User: The target is an Hpt domain-containing protein from Sphingomonas.

Target sequence: MNALVFDDDLIAELDRSVGAAGRNALLSDLADWTEKIGDRLHLLIGAGDLKGARQEAHLLRNATARVGAFRLIDCLVEVELYAGVQLTEAVFASKLAGAVEEFVQHARLFAGQSFAVNSHATVAVISPPP

Starting minibinder: DEQRELLRRFARELARELAERKDDPEAIAEIMRRYEERAAELFPEDDDEFYMADAIIVALAQAVRRGERDAIDLAEEILARL

Modelled complex:
Amino acid sequence: MNALVFDDDLIAELDRSVGAAGRNALLSDLADWTEKIGDRLHLLIGAGDLKGARQEAHLLRNATARVGAFRLIDCLVEVELYAGVQLTEAVFASKLAGAVEEFVQHARLFAGQSFAVNSHATVAVISPPP
Amino acid sequence: DEQRELLRRFARELARELAERKDDPEAIAEIMRRYEERAAELFPEDDDEFYMADAIIVALAQAVRRGERDAIDLAEEILARL
Repeated sequence: MNALVFDDDLIAELDRSVGAAGRNALLSDLADWTEKIGDRLHLLIGAGDLKGARQEAHLLRNATARVGAFRLIDCLVEVELYAGVQLTEAVFASKLAGAVEEFVQHARLFAGQSFAVNSHATVAVISPPP
Repeated sequence: DEQRELLRRFARELARELAERKDDPEAIAEIMRRYEERAAELFPEDDDEFYMADAIIVALAQAVRRGERDAIDLAEEILARL
């Protein structure tokens, strides 16, 4: 992957706004939400609930756009724009799953570098936001 | 129908503005904000066309920022698939 998962300027602004610990907590929460919504999108699309899929994709896109999320956003835009036939193809399902996994992995890795990556210090290191 | 035709006009007008200002990141951001407001005025939030309009803003603006596509050409490709 040659494109950045995160927008450096947006990450820097987030860092200034809530501090590195706050940024990392938000990225961890966003990763969890993205993973959940990614699973839900596959279910909604498979069930033919395209209105529901558009609504979920819209909300997730708005949240992840705050940190860049370039490839994920490309997939979410397609969910919002197009009829279900293109969305139910295995090629698109794989593309969406890959974009979700990419974002989740990078967000957790980024956040984990400020978390204790092992269990012993995980909760003690995170400062609550103000 | 009427909402879909309104969406097509919206996308074409947006594409023209983005293409004209493609080398100006501040103008692109201002155009995005203005068209987000316009989409909310034109399309009820429960309508598919609202989500489509919002997604078109993002698709065109990102393509222009990346230098990947002409905004007018991309808008027509998107509209052809709707």

Model: All structures and mutation effects here are inferred from computational predictions, not measured.

User: Does Val58Ser make the starting design a weaker binder?

Model: No, predicted binding is about unchanged. In the binder's third helix, Val58 rests against target Arg61 and Val77. Serine gives up Val77 but hydrogen-bonds to Arg61, while binder Ala59 picks up Val77 and binder Gln62 meets target Phe70. These exchanges seem to cancel out, and the starting design remains the incumbent.

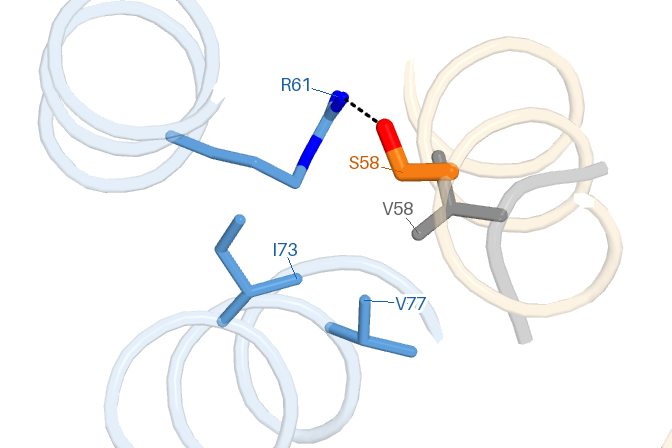
Val58Ser is shown with the old side chain gray, the new one orange, and target Arg61, Ile73 and Val77 blue. Dashes in these pictures mark polar contacts in a single prediction; some don't hold up in repeat predictions, and the text doesn't count them.

User: Estimate whether Arg81Tyr improves, impairs or maintains binding.

Model: It likely impairs binding, according to the prediction. Arg81, in the binder's fourth helix, lies against target Tyr82 and hydrogen-bonds to it. The variant cannot be placed reliably on the target, so the new tyrosine's contacts are unknown.

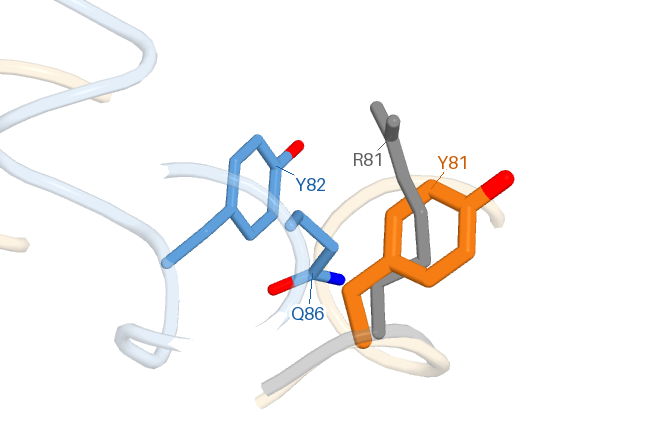
Arg81Tyr is overlaid on the earlier design's pose, beside target Tyr82 and Gln86.

User: Does Val58Asp/Gln62Asn gain or lose affinity compared with the incumbent?

Model: Neither; computed affinity is roughly conserved, and the incumbent stays. Aspartate trades valine's packing against target Arg61 and Val77 for a salt bridge to Arg61, which may compensate. Binder Gln62 only grazes target Ile73 and Asp74, and the shorter asparagine just brushes Ile73.

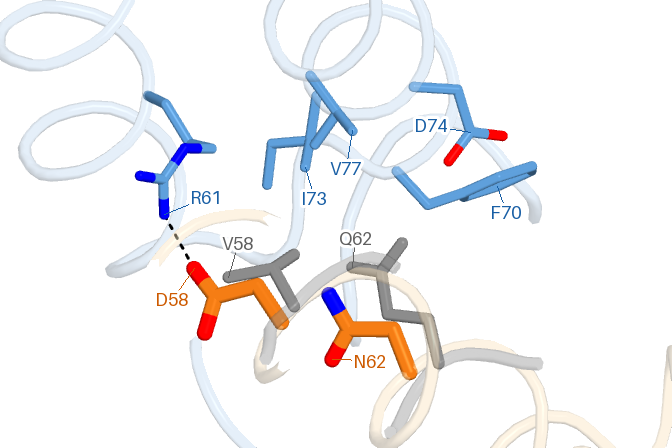
Val58Asp/Gln62Asn is shown with target Arg61, Phe70, Ile73, Asp74 and Val77.

User: Is Phe50Thr/Leu82Asn a weaker or stronger partner for the target?

Model: Weaker, the prediction suggests. Binder Phe50 has no consistent contact beforehand, whereas the terminal Leu82 nestles against target Leu81 and Tyr82. Polar asparagine may suit that hydrophobic patch poorly, but the variant has no dependable pose and neither mutation is isolated.

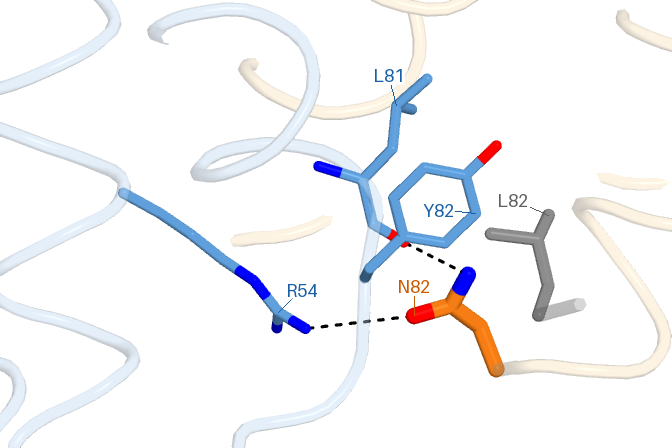
Leu82Asn is shown with target Arg54, Leu81 and Tyr82.

User: My colleague thinks Glu5Arg/Leu82Ile binds more poorly than the incumbent. Is that true?

Model: No, it is predicted to bind more strongly and becomes the incumbent. Position 5, in the binder's first helix, makes no lasting target contact with either side chain. Binder Ile82 stays hydrophobic, keeping target Tyr82 but releasing Leu81. The contacts do not explain the gain, and either mutation could contribute.

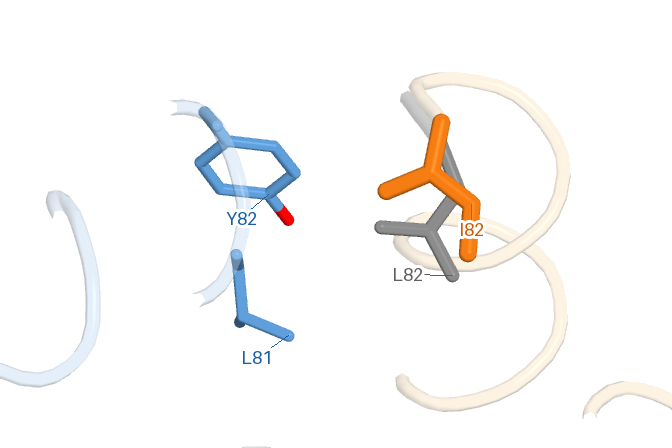
Leu82Ile appears beside target Leu81 and Tyr82.

User: Would you keep Asp54Glu/Ile82Phe or drop it?

Model: Drop it; modelled binding suffers greatly. Asp54, in the binder's third helix, hydrogen-bonds to target His58 and forms a salt bridge with Arg61, but the longer glutamate hardly touches either. Binder Phe82 loses target Tyr82 and only skims Leu81. Binder Asp46 also loses its backbone hydrogen bond to target Lys51, and binder Asp48 its packing against target Arg54. One or both larger side chains may fit poorly.

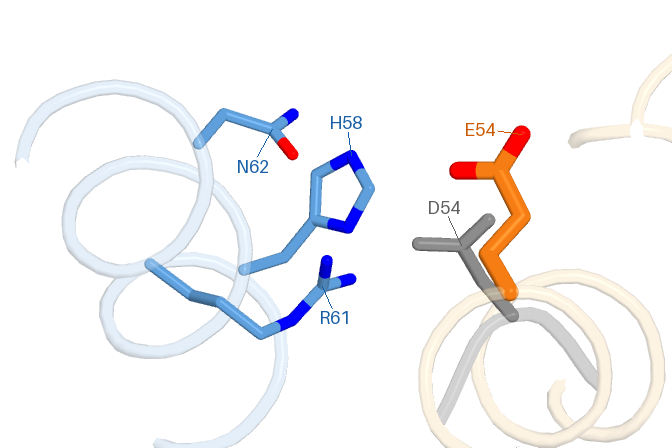
Asp54Glu is shown with target His58, Arg61 and Asn62.

User: Does Tyr51Leu weaken binding?

Model: Yes, predicted binding is weaker. Tyr51, in the binder's third helix, spans target Arg54, Gln55 and His58, whereas leucine misses Gln55. The binder's Asp46 and Val58 also let go of target Lys51 and Val77. New contacts from binder Arg66 to target Phe70 and from binder Arg81 to target Glu78 apparently cannot make up for the broad aromatic ring.

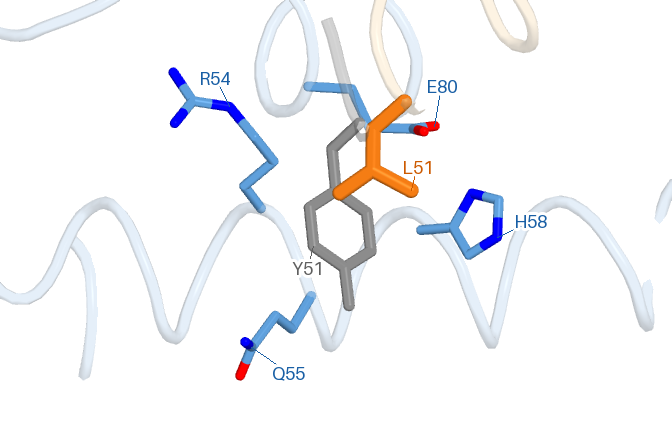
Tyr51Leu appears with target Arg54, Gln55, His58 and Glu80.

User: On the present incumbent, does Val58Ser improve, impair or maintain binding?

Model: Here it is expected to impair binding. Serine again loses target Val77, and binder Gln62 again meets target Phe70. This time serine touches target Arg61 without a hydrogen bond, and binder Ala59 does not step in. Losing valine's hydrophobic contact may be tolerable only when something replaces it.

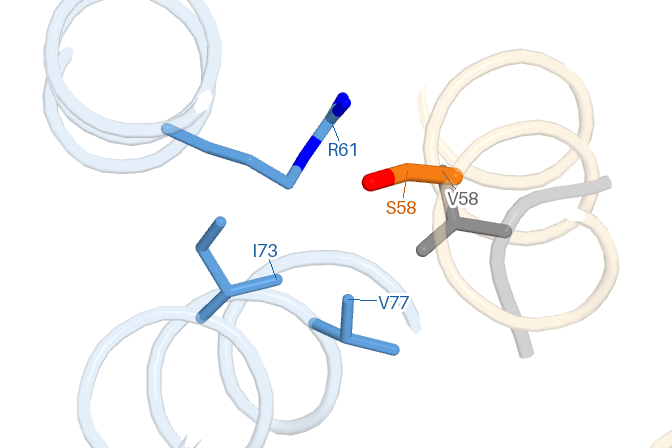
Val58Ser is shown with target Arg61, Ile73 and Val77.

User: Explain whether Arg81Glu gains or loses affinity.

Model: It loses predicted affinity. Glutamate still leans on target Tyr82 but lacks arginine's backbone hydrogen bond with target Gln86, and binder Asp48 no longer packs against target Arg54. Arginine's reach or positive charge may matter here.

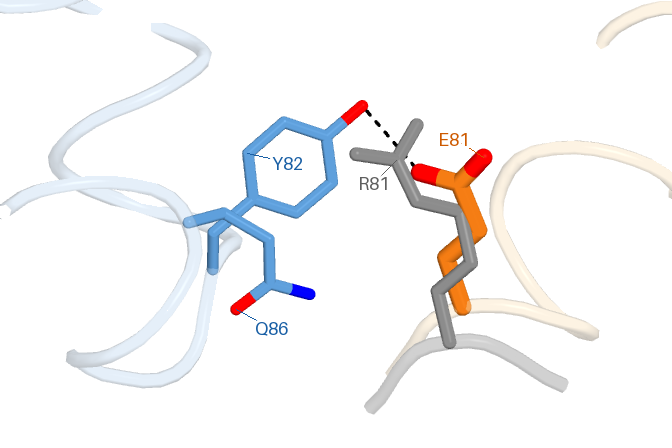
Arg81Glu appears beside target Tyr82 and Gln86.

User: Is the Met52Ala design a weaker or stronger partner?

Model: Weaker, as modelled. Met52, in the binder's third helix, lightly touches target Arg54, Glu80 and Leu81, while alanine only brushes Leu81. Binder Ile82 gains target Leu81, but binder Asp48 loses its packing against target Arg54. Even loosely fitted bulk may help seat this helix.

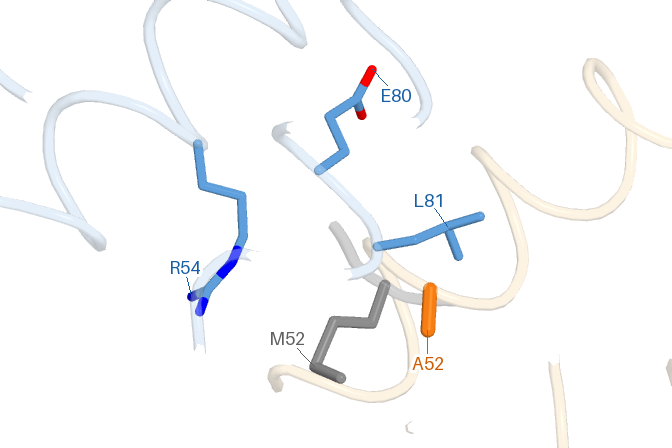
Met52Ala is shown with target Arg54, Glu80 and Leu81.

User: A colleague expects Ile56Met to bind more poorly than the incumbent. What is your opinion?

Model: It is computed to bind more strongly, making it the new incumbent. Both side chains reach from the binder's third helix to target Leu81. The additions lie elsewhere: binder Phe50, Ala55 and Ile78 now meet target His58, Val77 and Tyr82, respectively. Flexible, unbranched methionine may let the surfaces settle closer together.

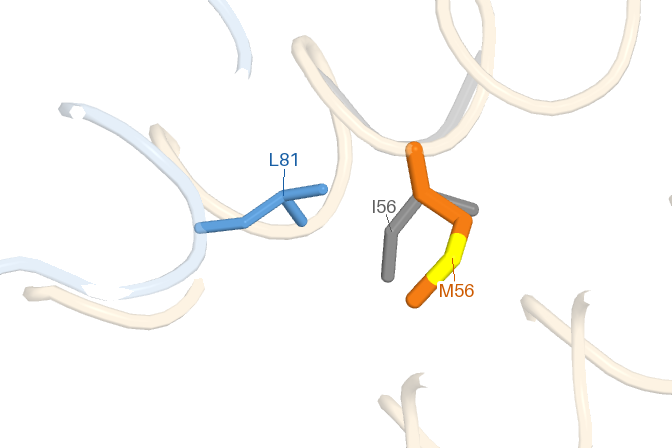
Ile56Met appears beside target Leu81.

User: Would you keep or drop Asp1Ser/Met52Ile/Asp54Ser?

Model: Keep it as the incumbent; predicted binding improves. Binder Ile52 retains target Arg54 and adds hydrophobic contact with Leu81. Binder Ser54 gives up the salt bridge to target Arg61 but hydrogen-bonds to both Arg61 and His58, and it removes a negative charge near target Glu80. Binder position 1 has no regular target contact either way. Better packing and less repulsion are both plausible, though no single mutation can be credited.

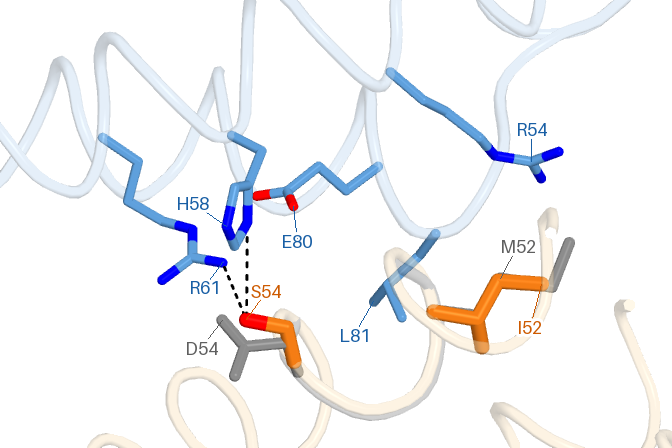
Met52Ile and Asp54Ser are shown with target Arg54, His58, Arg61, Glu80 and Leu81.

User: Does Phe50Tyr make this a weaker binder?

Model: No, computed binding is essentially unchanged, so the incumbent keeps Phe50. Either ring, projecting from the binder's third helix, rests on target His58, and the added hydroxyl seems to offer nothing extra.

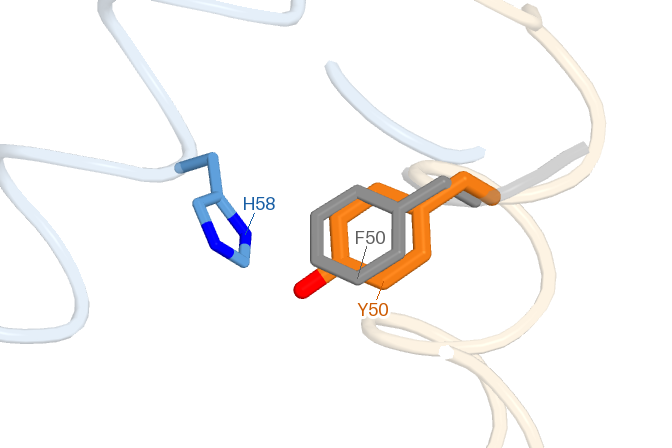
Phe50Tyr appears beside target His58.

User: Is Tyr51Glu/Arg66Val likely to improve, impair or maintain binding?

Model: It is predicted to impair binding severely, leaving no trustworthy pose. The binder's third helix loses both the ring that covers target Arg54, Gln55 and His58 and the arginine that forms a salt bridge with target Asp74. Glutamate offers less packing surface and valine has no charge, so both could contribute.

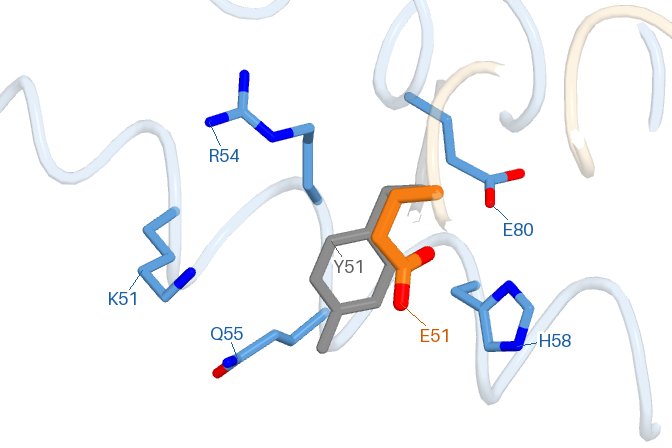
Tyr51Glu is shown with target Lys51, Arg54, Gln55, His58 and Glu80.

User: Does Ala55Arg/Ile78Leu gain or lose affinity?

Model: It loses a great deal of predicted affinity. Binder Ala55 tucks against target Val77, Glu80 and Leu81, while Ile78, in the binder's fourth helix, also touches Leu81. A long, charged arginine probably overfills alanine's space, but the variant's placement is uncertain and Ile78Leu may share the blame.

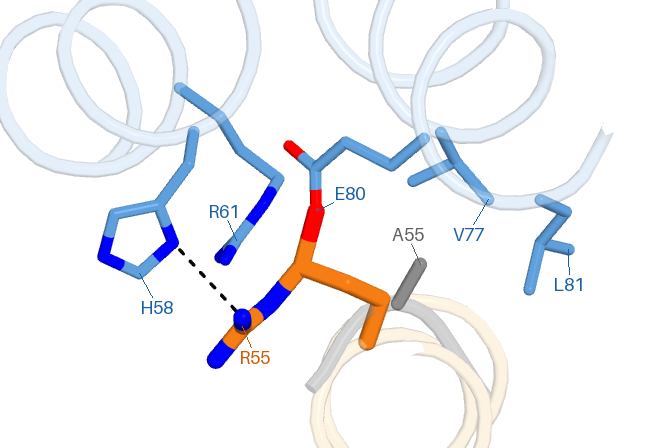
Ala55Arg appears with target His58, Arg61, Val77, Glu80 and Leu81.

User: Is Tyr51Val/Ala59Pro/Ile78Val a weaker or stronger partner?

Model: Far weaker, by prediction, with no reliable bound arrangement. In the incumbent, Tyr51 covers target Arg54, Gln55 and His58, Ala59 grazes target Val77 and Leu81, and Ile78 meets that same leucine. The valines shrink two packing side chains, and proline may disrupt the third helix. Their effects cannot be separated.

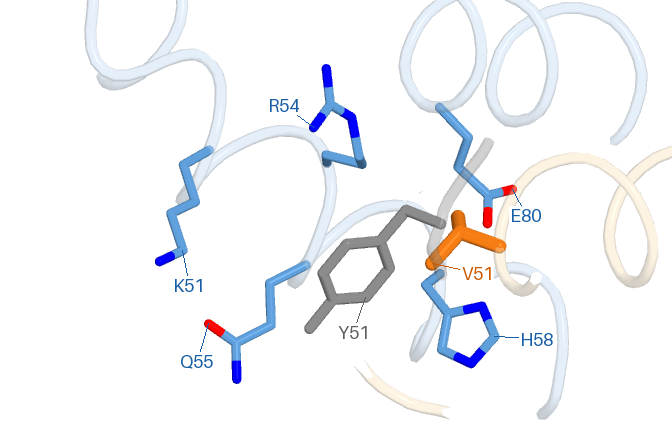
Tyr51Val is shown with target Lys51, Arg54, Gln55, His58 and Glu80.

User: Is it true, as my colleague suspects, that Ile52Phe/Arg81Tyr binds more poorly than the incumbent?

Model: Yes, modelled binding is much poorer. Binder Phe52 keeps target Arg54 and Leu81, while binder Tyr81 keeps target Tyr82 and adds packing and a hydrogen bond with Gln86. However, binder Asp48 and Ala55 lose their packing against target Arg54 and Val77, and binder Ile82 shifts from target Tyr82 to Leu81. The rings may win local contacts at the expense of overall fit. Arg81Tyr is also unfavorable alone in the starting design, so Phe52's share is unclear.

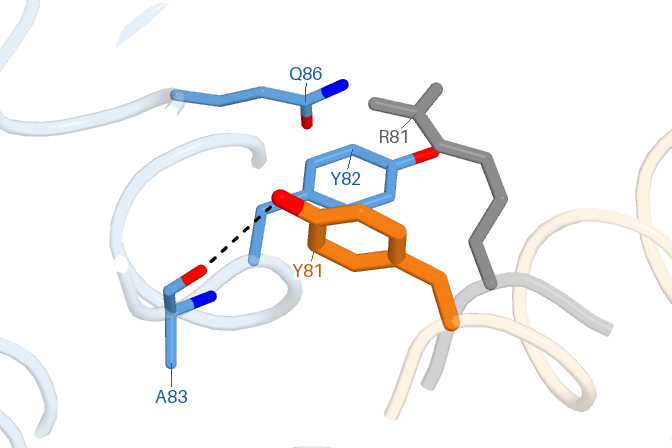
Arg81Tyr appears with target Tyr82, Ala83 and Gln86.

User: Would you keep Asp47Glu/Ile52Arg or drop it?

Model: Drop it; predicted binding suffers. Binder loop position 47 makes no stable target contact with either residue. Binder Arg52 still touches target Leu81 and hydrogen-bonds to its backbone, but it brings a positive charge near target Arg54, where isoleucine simply packs. Binder Asp48 also loses its packing there. Repulsion is a plausible cause, though the mutations are not separated.

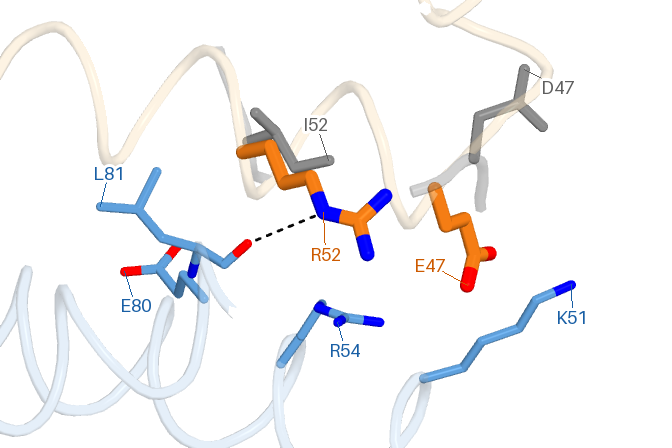
Asp47Glu/Ile52Arg is shown with target Lys51, Arg54, Glu80 and Leu81.

User: Which design is best overall, and what does this target want from a binder?

Model: The best carries Asp1Ser/Glu5Arg/Met52Ile/Asp54Ser/Ile56Met/Leu82Ile. It is predicted to bind far better than the start, with a confidently modelled interface.

Final sequence: SEQRRLLRRFARELARELAERKDDPEAIAEIMRRYEERAAELFPEDDDEFYIASAMIVALAQAVRRGERDAIDLAEEILARI

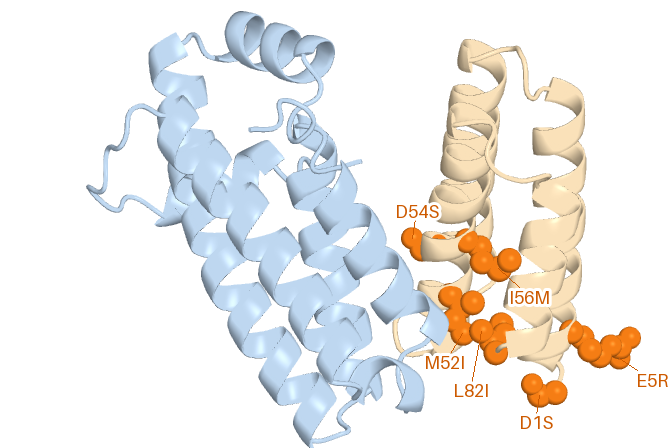
The final complex shows the target in pale blue and the binder in pale orange, with side chains that differ from the start as orange spheres.

The predictions favor hydrophobic coverage of target Val77, Leu81 and Tyr82, supplied by the binder's Ile52, small Ala55, Val58, Ile78 and Ile82, with Arg81 also lying against Tyr82. Methionine is preferred to isoleucine at binder position 56, perhaps indirectly, since it is not among the final design's main contacts. Around target His58, they favor aromatic rings: binder Tyr51, and either phenylalanine or tyrosine at position 50.

Polar contacts frame this patch. Binder Asp48 and Arg66 form salt bridges with target Arg54 and Asp74, and binder Asp46 makes a backbone hydrogen bond with target Lys51. At binder position 54, a small, neutral serine appears to suit target His58 and Arg61 without repelling Glu80.

The predictions disfavor trimming binder positions 51 or 52, replacing Arg81 with glutamate or tyrosine, and losing Val58's packing without compensation. Less certainly, because the evidence comes from combined mutations, they also argue against positive charge at 52, glutamate at 54, bulk at 55, proline within the third helix, and asparagine or phenylalanine at 82.